# A nanobody interface on a bacterial UPF0033 domain

## The starting design and its pose

The starting design is a 112-residue nanobody (VHH) modelled against a bacterial UPF0033 domain-containing protein. Nothing here rests on binding measurements: every structure and every effect is a prediction.

Target: MSEEIKVDKVMDLKGLPCPMPILKVTKGIKEVEIGQVIEVWSTDPGSINDFPSWARTRGHEILKIDPNGTVTKFYIKRLV

Starting nanobody: EVQLVESGGGLVQAGGSLRLSCVASGITLDDGLHAWYRQPPGNERDWVATIVNHFTVYADSVKGRFTVSRDNAKNTLYLQMNSLEPEDTATYYCWDARAIIWGQGTLVTVSS

The two are predicted to dock like this:
């Protein structure tokens, strides 16, 4: 049985280097309602390492990090 | 040259525990993104958990029962599986995002 997370917004940030993925996600998370989820696609190793601490600092929750393949997908729930 | 080798699988009764190991060679586990996946018989490979630095995140079906940890001195990633259920029966795989490789898998069978 697969677990499926309801996604309210998808952000394709493939190929963008640090700091662009973090900057774009900071703006993009505000475009969903509190309690809603964004799915972020990233290939930049620096940004991938930074997303957990970004989410903690901004008060959001990471629900899933799916690194299968060359693209890492982050599922981030807006909490504030 | 780069290898991930899973071990620790086996047959266990429901409610039991197992600890899986993923030993890396040719790559250092200490600051990468690593994940555990599982493939139930006849089904697709499902995500189980991810570790990046010291942050861990788990699939809802295993949260509270499974724990990922890393021993940098042994270059080994662990998956501690408690309160096992028959639905946890699968081949478990370790994944490294930097090398883009899978391990060969270790079979876990949970009997009712």
């Amino acid at each position: 049985m697969s677990e499926e997370i309801k996604v309210d917004k998808v952000m394709d940030l493939k190929g963008l280097p640090c700091p662009m993925p973090i900057l774009k996600v900071t703006k993009g998370i505000k475009e969903v309602e509190i309690g809603q989820v964004i799915e972020v696609w990233s290939t930049d190793p620096g940004s991938i390492n930074d997303f957990p601490s970004w989410a903690r600092t901004r008060g959001h929750e990471i629900l899933k990090i799916d690194p299968n393949g060359t693209v890492t997908k982050f599922y981030i729930k807006r909490l504030v | 040259e780069v290898q991930l080798v899973e071990s620790g699988g086996g047959l266990v009764q429901a409610g039991g525990s197992l600890r899986l190991s993923c030993v890396a060679s040719g790559i250092t586990l200490d600051d990468g993104l690593h994940a555990w996946y599982r493939q139930p018989p006849g089904n697709e490979r499902d995500w189980v958990a991810t570790i990046v630095n010291h942050f861990t995140v788990y699939a809802d079906s295993v949260k509270g029962r499974f724990t990922v940890s890393r021993d940098n001195a042994k270059n080994t990633l662990y998956l501690q599986m408690n309160s096992l259920e028959p639905e946890d029966t699968a081949t478990y795989y370790c994944w490294d995002a930097r090398a883009i490789i899978w391990g060969q898998g270790t079979l876990v069978t949970v009997s009712s």

Residues are numbered sequentially along each chain, without an antibody numbering scheme.

The nanobody lies along a target strand, I62 to D66, and the loop that follows it. Its W47 and T50 hydrogen-bond to the backbone of target I65, while Y37 bonds to target D66 and the N68 backbone. Nanobody L33, A35 and W95 surround target P67. In CDR2, V52 and F55 reach a target helix at N49 and P52, respectively. Near the target's N-terminus, nanobody S61 hydrogen-bonds to E3.

Each variant is made from the running best, initially this design, and compared with it. All mutations are in the nanobody.

## The helix face and its surroundings

G32→Y + A59→L + I100→H is predicted to improve binding. In CDR1, G32 has no steady contact, whereas tyrosine lies against P45, I48 and N49 of the target helix. L59 rests on target E3, which alanine only grazes. H100 trades packing on target T70 for a hydrogen bond to the G69 backbone, and nanobody V52 loosens from target N49. The added helix coverage is a plausible source of the gain, but this variant cannot apportion credit. All three mutations enter the running best.

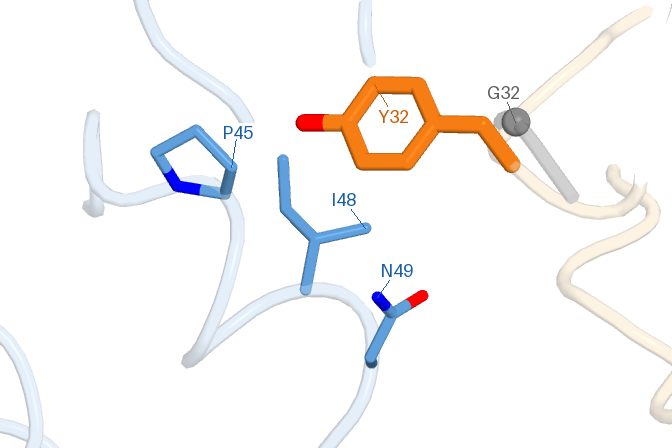
G32→Y beside target P45, I48 and N49, with the old side chain in gray, the new one in orange and target residues in blue. These views use one predicted model apiece and draw its polar contacts as dashes; only those that persist from model to model count as bonds in the text.

F55→M is predicted to impair binding severely. Phenylalanine spans target P52 on the helix and I62 and I65 on the strand, but methionine keeps only P52. A flexible hydrophobic chain appears to be a poor substitute for a broad, rigid ring here.

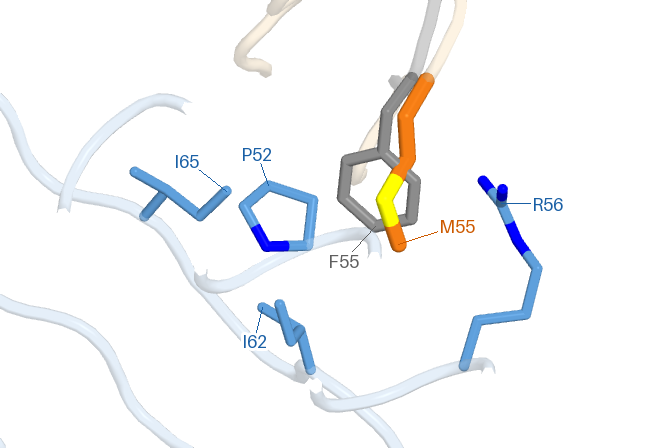
F55→M with target P52, R56, I62 and I65.

A large predicted impairment of binding follows Y32→W + L33→I + V57→L. The original residues touch the target's helix, P67, and strand residues L63 and I65, respectively. The variant cannot be placed reliably on the target, so its contacts are unknown. Each mutation conserves chemical character while changing shape, and any of them could be responsible.

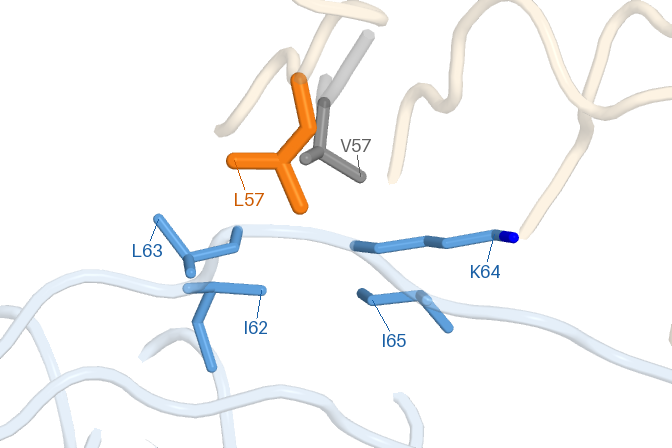
V57→L with target I62, L63, K64 and I65.

F55→R is also predicted to impair binding greatly. No dependable pose emerges. Arginine would bring a charge to the nonpolar patch of target P52, I62 and I65, close to the target's own R56, which probably compounds the loss of the ring.

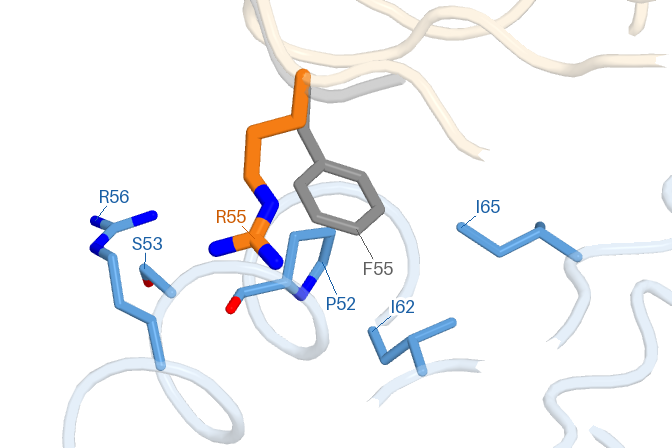
F55→R, laid onto the earlier design's pose, with target P52, S53, R56, I62 and I65.

With V52→W, the prediction is impaired binding. Valine only brushes target I48, N49 and I65, and tryptophan does settle against I48. However, nanobody Y32 loses that same residue, while Y37 loses target P67 and W95 loses target G69. The bulky indole seems to gain its contact by displacing neighbours.

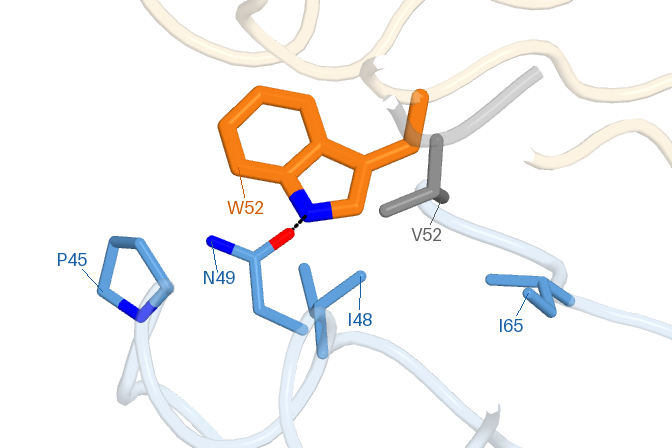
V52→W with target P45, I48, N49 and I65.

## The P67 loop and the adjoining surface

W95→S is predicted to impair binding sharply. This CDR3 tryptophan covers target P67, N68 and G69 and hydrogen-bonds to the P67 backbone. With serine, the model finds no convincing arrangement of the complex. A small polar side chain probably leaves too much of the proline uncovered.

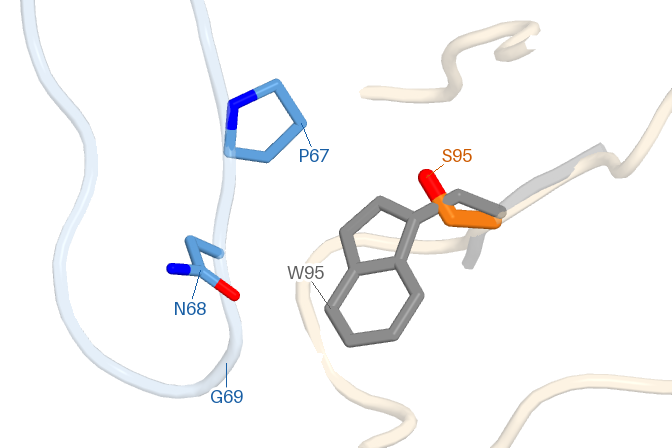
W95→S with target P67, N68 and G69.

For A35→F + V52→L + L59→Y, binding is predicted to be heavily impaired. Beforehand, A35 sits against target P67, V52 lies loosely by the helix, and L59 meets target E3. All three side chains grow, and the pose becomes uncertain. Crowding is a reasonable inference, although this variant does not locate it.

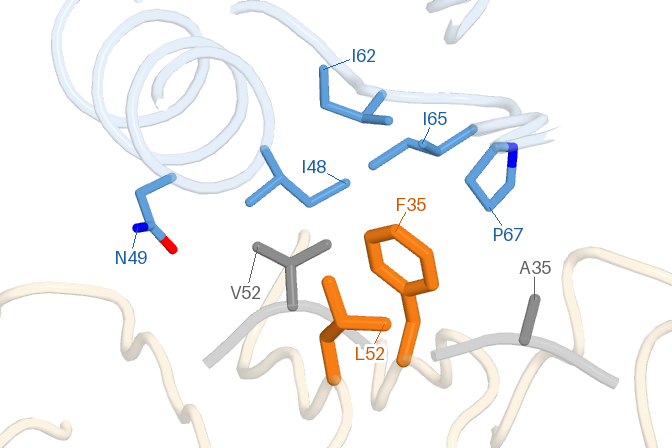
V52→L and A35→F with target I48, N49, I62, I65 and P67.

Y32→N + T50→L + F55→S likewise is predicted to impair binding by a wide margin. It removes both aromatic rings facing the target helix, along with the hydroxyl that can bond to the backbone of target I65. No trustworthy pose remains, and the separate costs cannot be resolved.

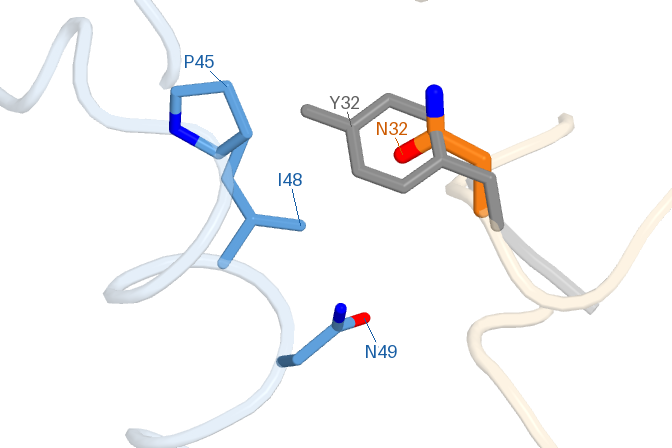
Y32→N, laid onto the earlier design's pose, with target P45, I48 and N49.

A97→I leaves predicted binding essentially unchanged. Alanine grazes target P67, and isoleucine extends to I48 and T72 without firmly engaging any of them. Meanwhile, nanobody Y32 loses target P45 and I48, and W95 loses target G69. The extra bulk brings no evident benefit, and the running best retains A97.

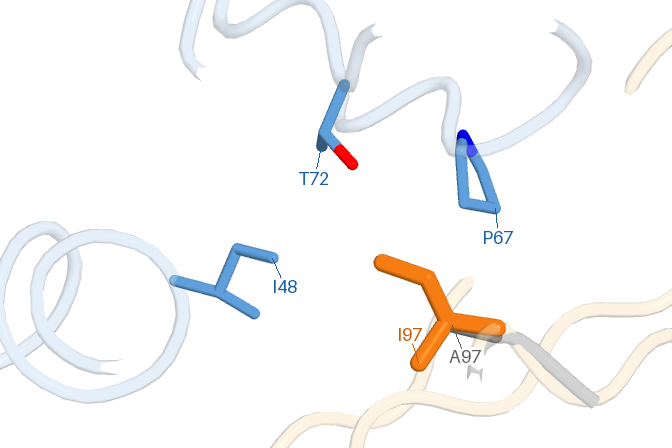
A97→I with target I48, P67 and T72.

On its own, A35→F is predicted to impair binding drastically. Alanine's methyl group already reaches target P67, and with phenylalanine the complex has no credible pose. There is probably no room for a ring. This mutation could by itself account for the result of the earlier triple variant containing it.

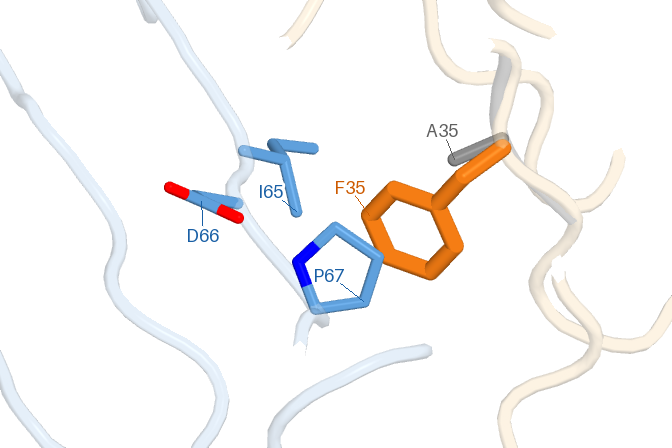
A35→F, laid onto the earlier design's pose, with target I65, D66 and P67.

## CDR2 along the target strand

The prediction for F55→V is that it impairs binding. Like methionine, valine retains target P52 but loses I62 and I65. Nanobody V57 shifts from target L63 to K64, and nanobody D60 comes near the like-charged target E3. Valine is apparently too short to link helix and strand.

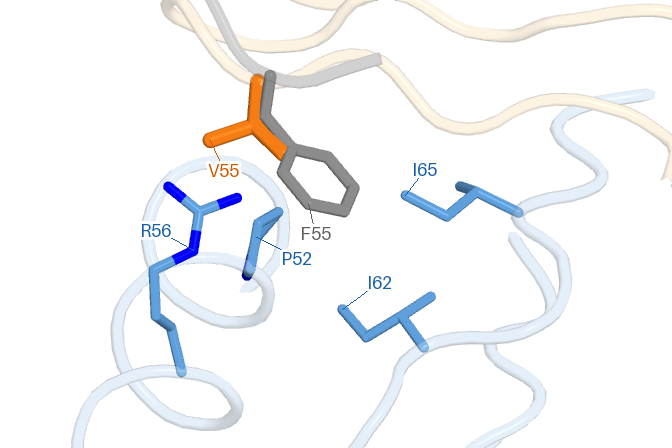
F55→V with target P52, R56, I62 and I65.

T50→S is predicted to improve binding. Serine preserves the hydrogen bond to the backbone of target I65 while giving up threonine's packing on that residue. Nanobody L33 now reaches I65, and V52 regains target N49. Removing a methyl group may let these neighbours settle closer. S50 is carried into the running best.

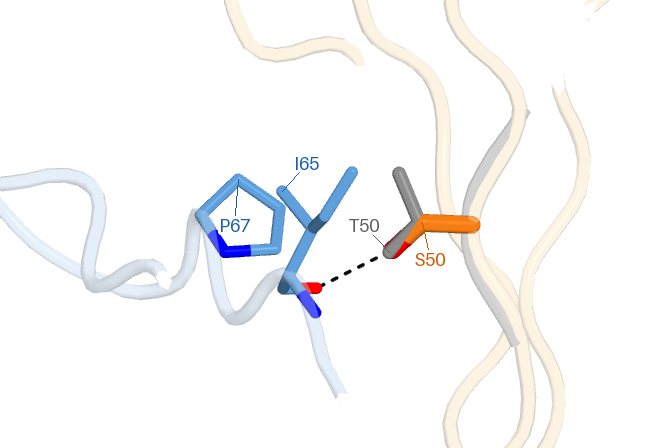
T50→S with target I65 and P67.

Predicted binding is about the same with L59→V. Either side chain rests on target E3, although nanobody W47 loses its packing on target I65 in the variant. This peripheral site seems to accept both aliphatic residues. The running best keeps L59.

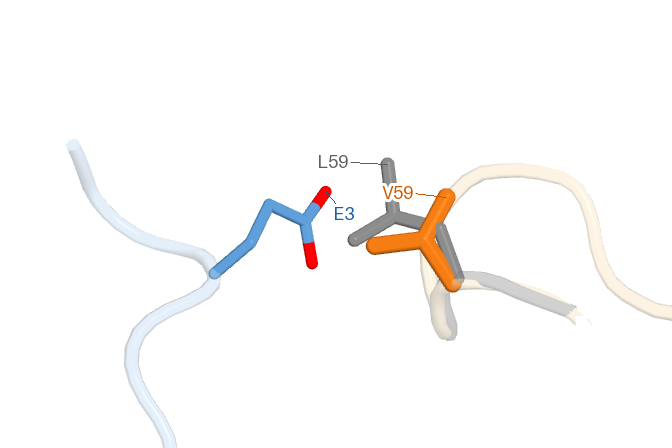
L59→V with target E3.

Y32→F + S50→T + F55→V is predicted to impair binding markedly. F32 holds target P45 and N49 but loses I48, and V55 again keeps only target P52. T50 resumes packing on target I65, while nanobody L33 and W47 lose their packing there and V52 leaves target N49. New contacts, from nanobody N53 to the target N49 backbone and from V57 to target I62 and K64, do not compensate. Threonine at 50 and valine at 55 are each unfavorable in single comparisons, so the role of the tyrosine hydroxyl remains open.

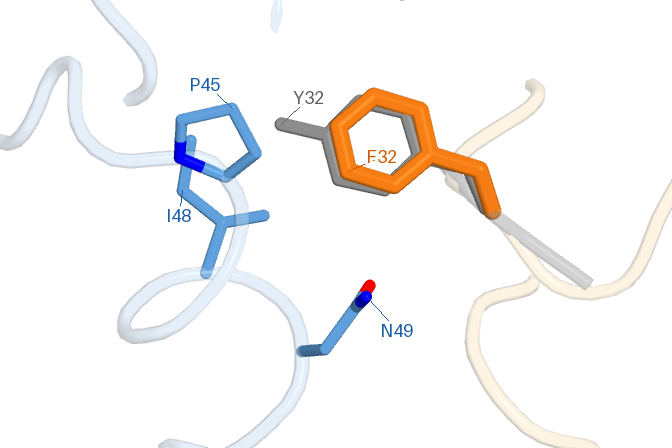
Y32→F with target P45, I48 and N49.

A35→T + S50→D + L59→G brings a major predicted impairment of binding. The variant has no well-defined pose. Threonine adds bulk beside target P67, and glycine removes the side chain touching target E3. Aspartate, normally unable to donate a hydrogen bond, would put a charge against the target I65 backbone. Any of these may contribute.

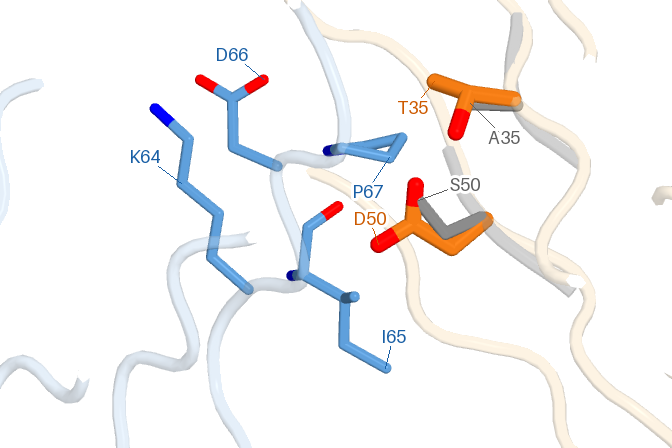
S50→D and A35→T, laid onto the earlier design's pose, with target K64, I65, D66 and P67.

## CDR3 and the helix-facing side chains

W95→L is predicted to improve binding. Leucine gives up tryptophan's hydrogen bond to the target P67 backbone and its contact with N68, but still covers P67, which nanobody A97 now also meets. Taken with the serine result, this suggests that a well-fitting nonpolar surface on the proline matters more than the indole's hydrogen bond. L95 joins the running best.

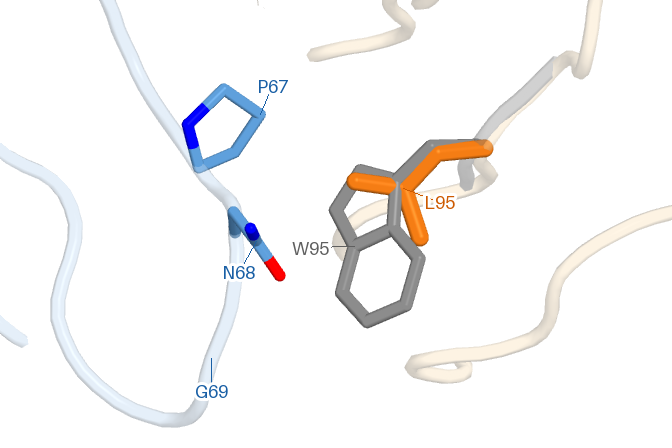
W95→L with target P67, N68 and G69.

Under F55→I + Y58→W + L95→A, binding is predicted to be strongly impaired. I55 touches target P52 and R56 but loses I62 and I65. Position 58 only skims target L63 with either ring, and A95 has no lasting target contact. Nanobody V57 gains target I62 and K64, while W102 loses target N68. The losses at 55 and 95 echo earlier variants, though neither is isolated here.

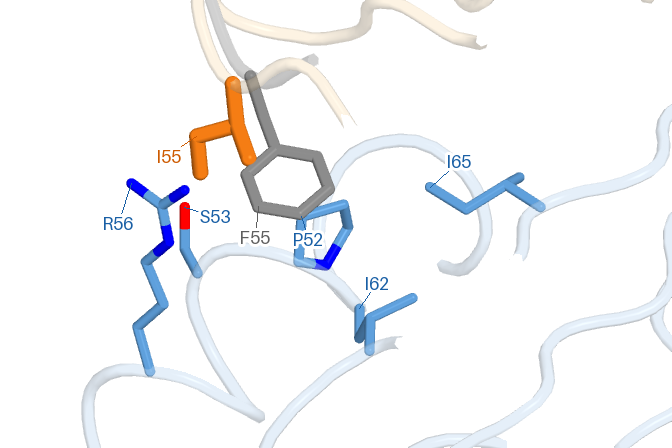
F55→I with target P52, S53, R56, I62 and I65.

Y32→M is predicted to impair binding. Tyrosine covers target P45, I48 and N49, whereas methionine maintains no contact. This single mutation supports a real contribution from Y32, probably because a flat, rigid side chain lies more stably on the helix.

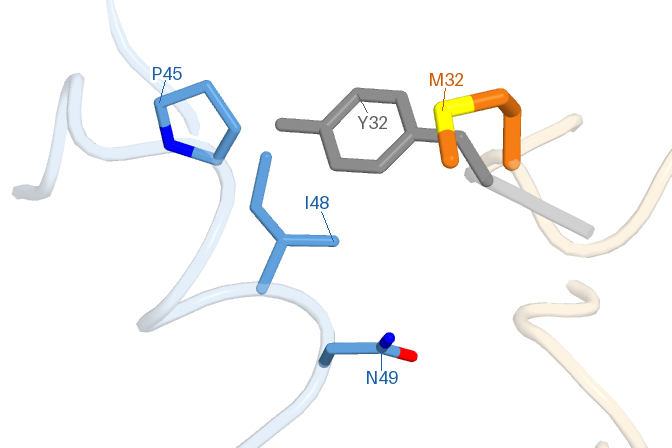
Y32→M with target P45, I48 and N49.

## The assembled interface

The best design overall carries G32→Y + T50→S + A59→L + W95→L + I100→H. It is predicted to bind far better than the starting design, and its interface is modelled with confidence.

Final nanobody: EVQLVESGGGLVQAGGSLRLSCVASGITLDDYLHAWYRQPPGNERDWVASIVNHFTVYLDSVKGRFTVSRDNAKNTLYLQMNSLEPEDTATYYCLDARAHIWGQGTLVTVSS

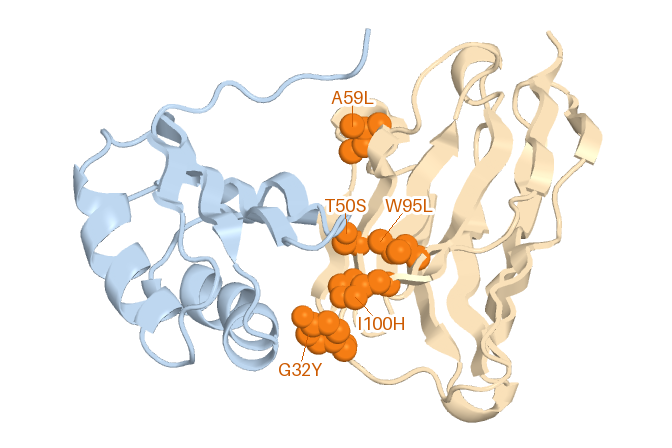
The whole final complex, with the target in pale blue, the nanobody in pale orange and side chains that differ from the start as orange spheres.

## What the target asks of a binder

On the target helix, the predictions favor aromatic rings at two nanobody positions. Y32 covers target P45, I48 and N49, and F55 bridges target P52 to I62 and I65. Every variant that replaces either ring fares worse, with the clearest evidence at 55.

Along the strand, they favor a small hydroxyl side chain at nanobody position 50, serine over threonine, bonded to the target I65 backbone. Nanobody Y37 and W47 supply further hydrogen bonds, although neither is varied.

Around target P67, they favor compact nonpolar packing from nanobody L33, A35, L95 and A97. Leucine suits position 95 better than tryptophan, but serine appears too small or too polar.

The periphery is less clearly defined. Nanobody position 59 accepts leucine or valine, H100 has no steady contact in the final model, and the like-charge pairing of nanobody D60 with target E3 remains untested.

The predictions argue against large rings at nanobody positions 35 and 52, against flexible, short or charged replacements for F55, and against stripping the nonpolar cover from target P67.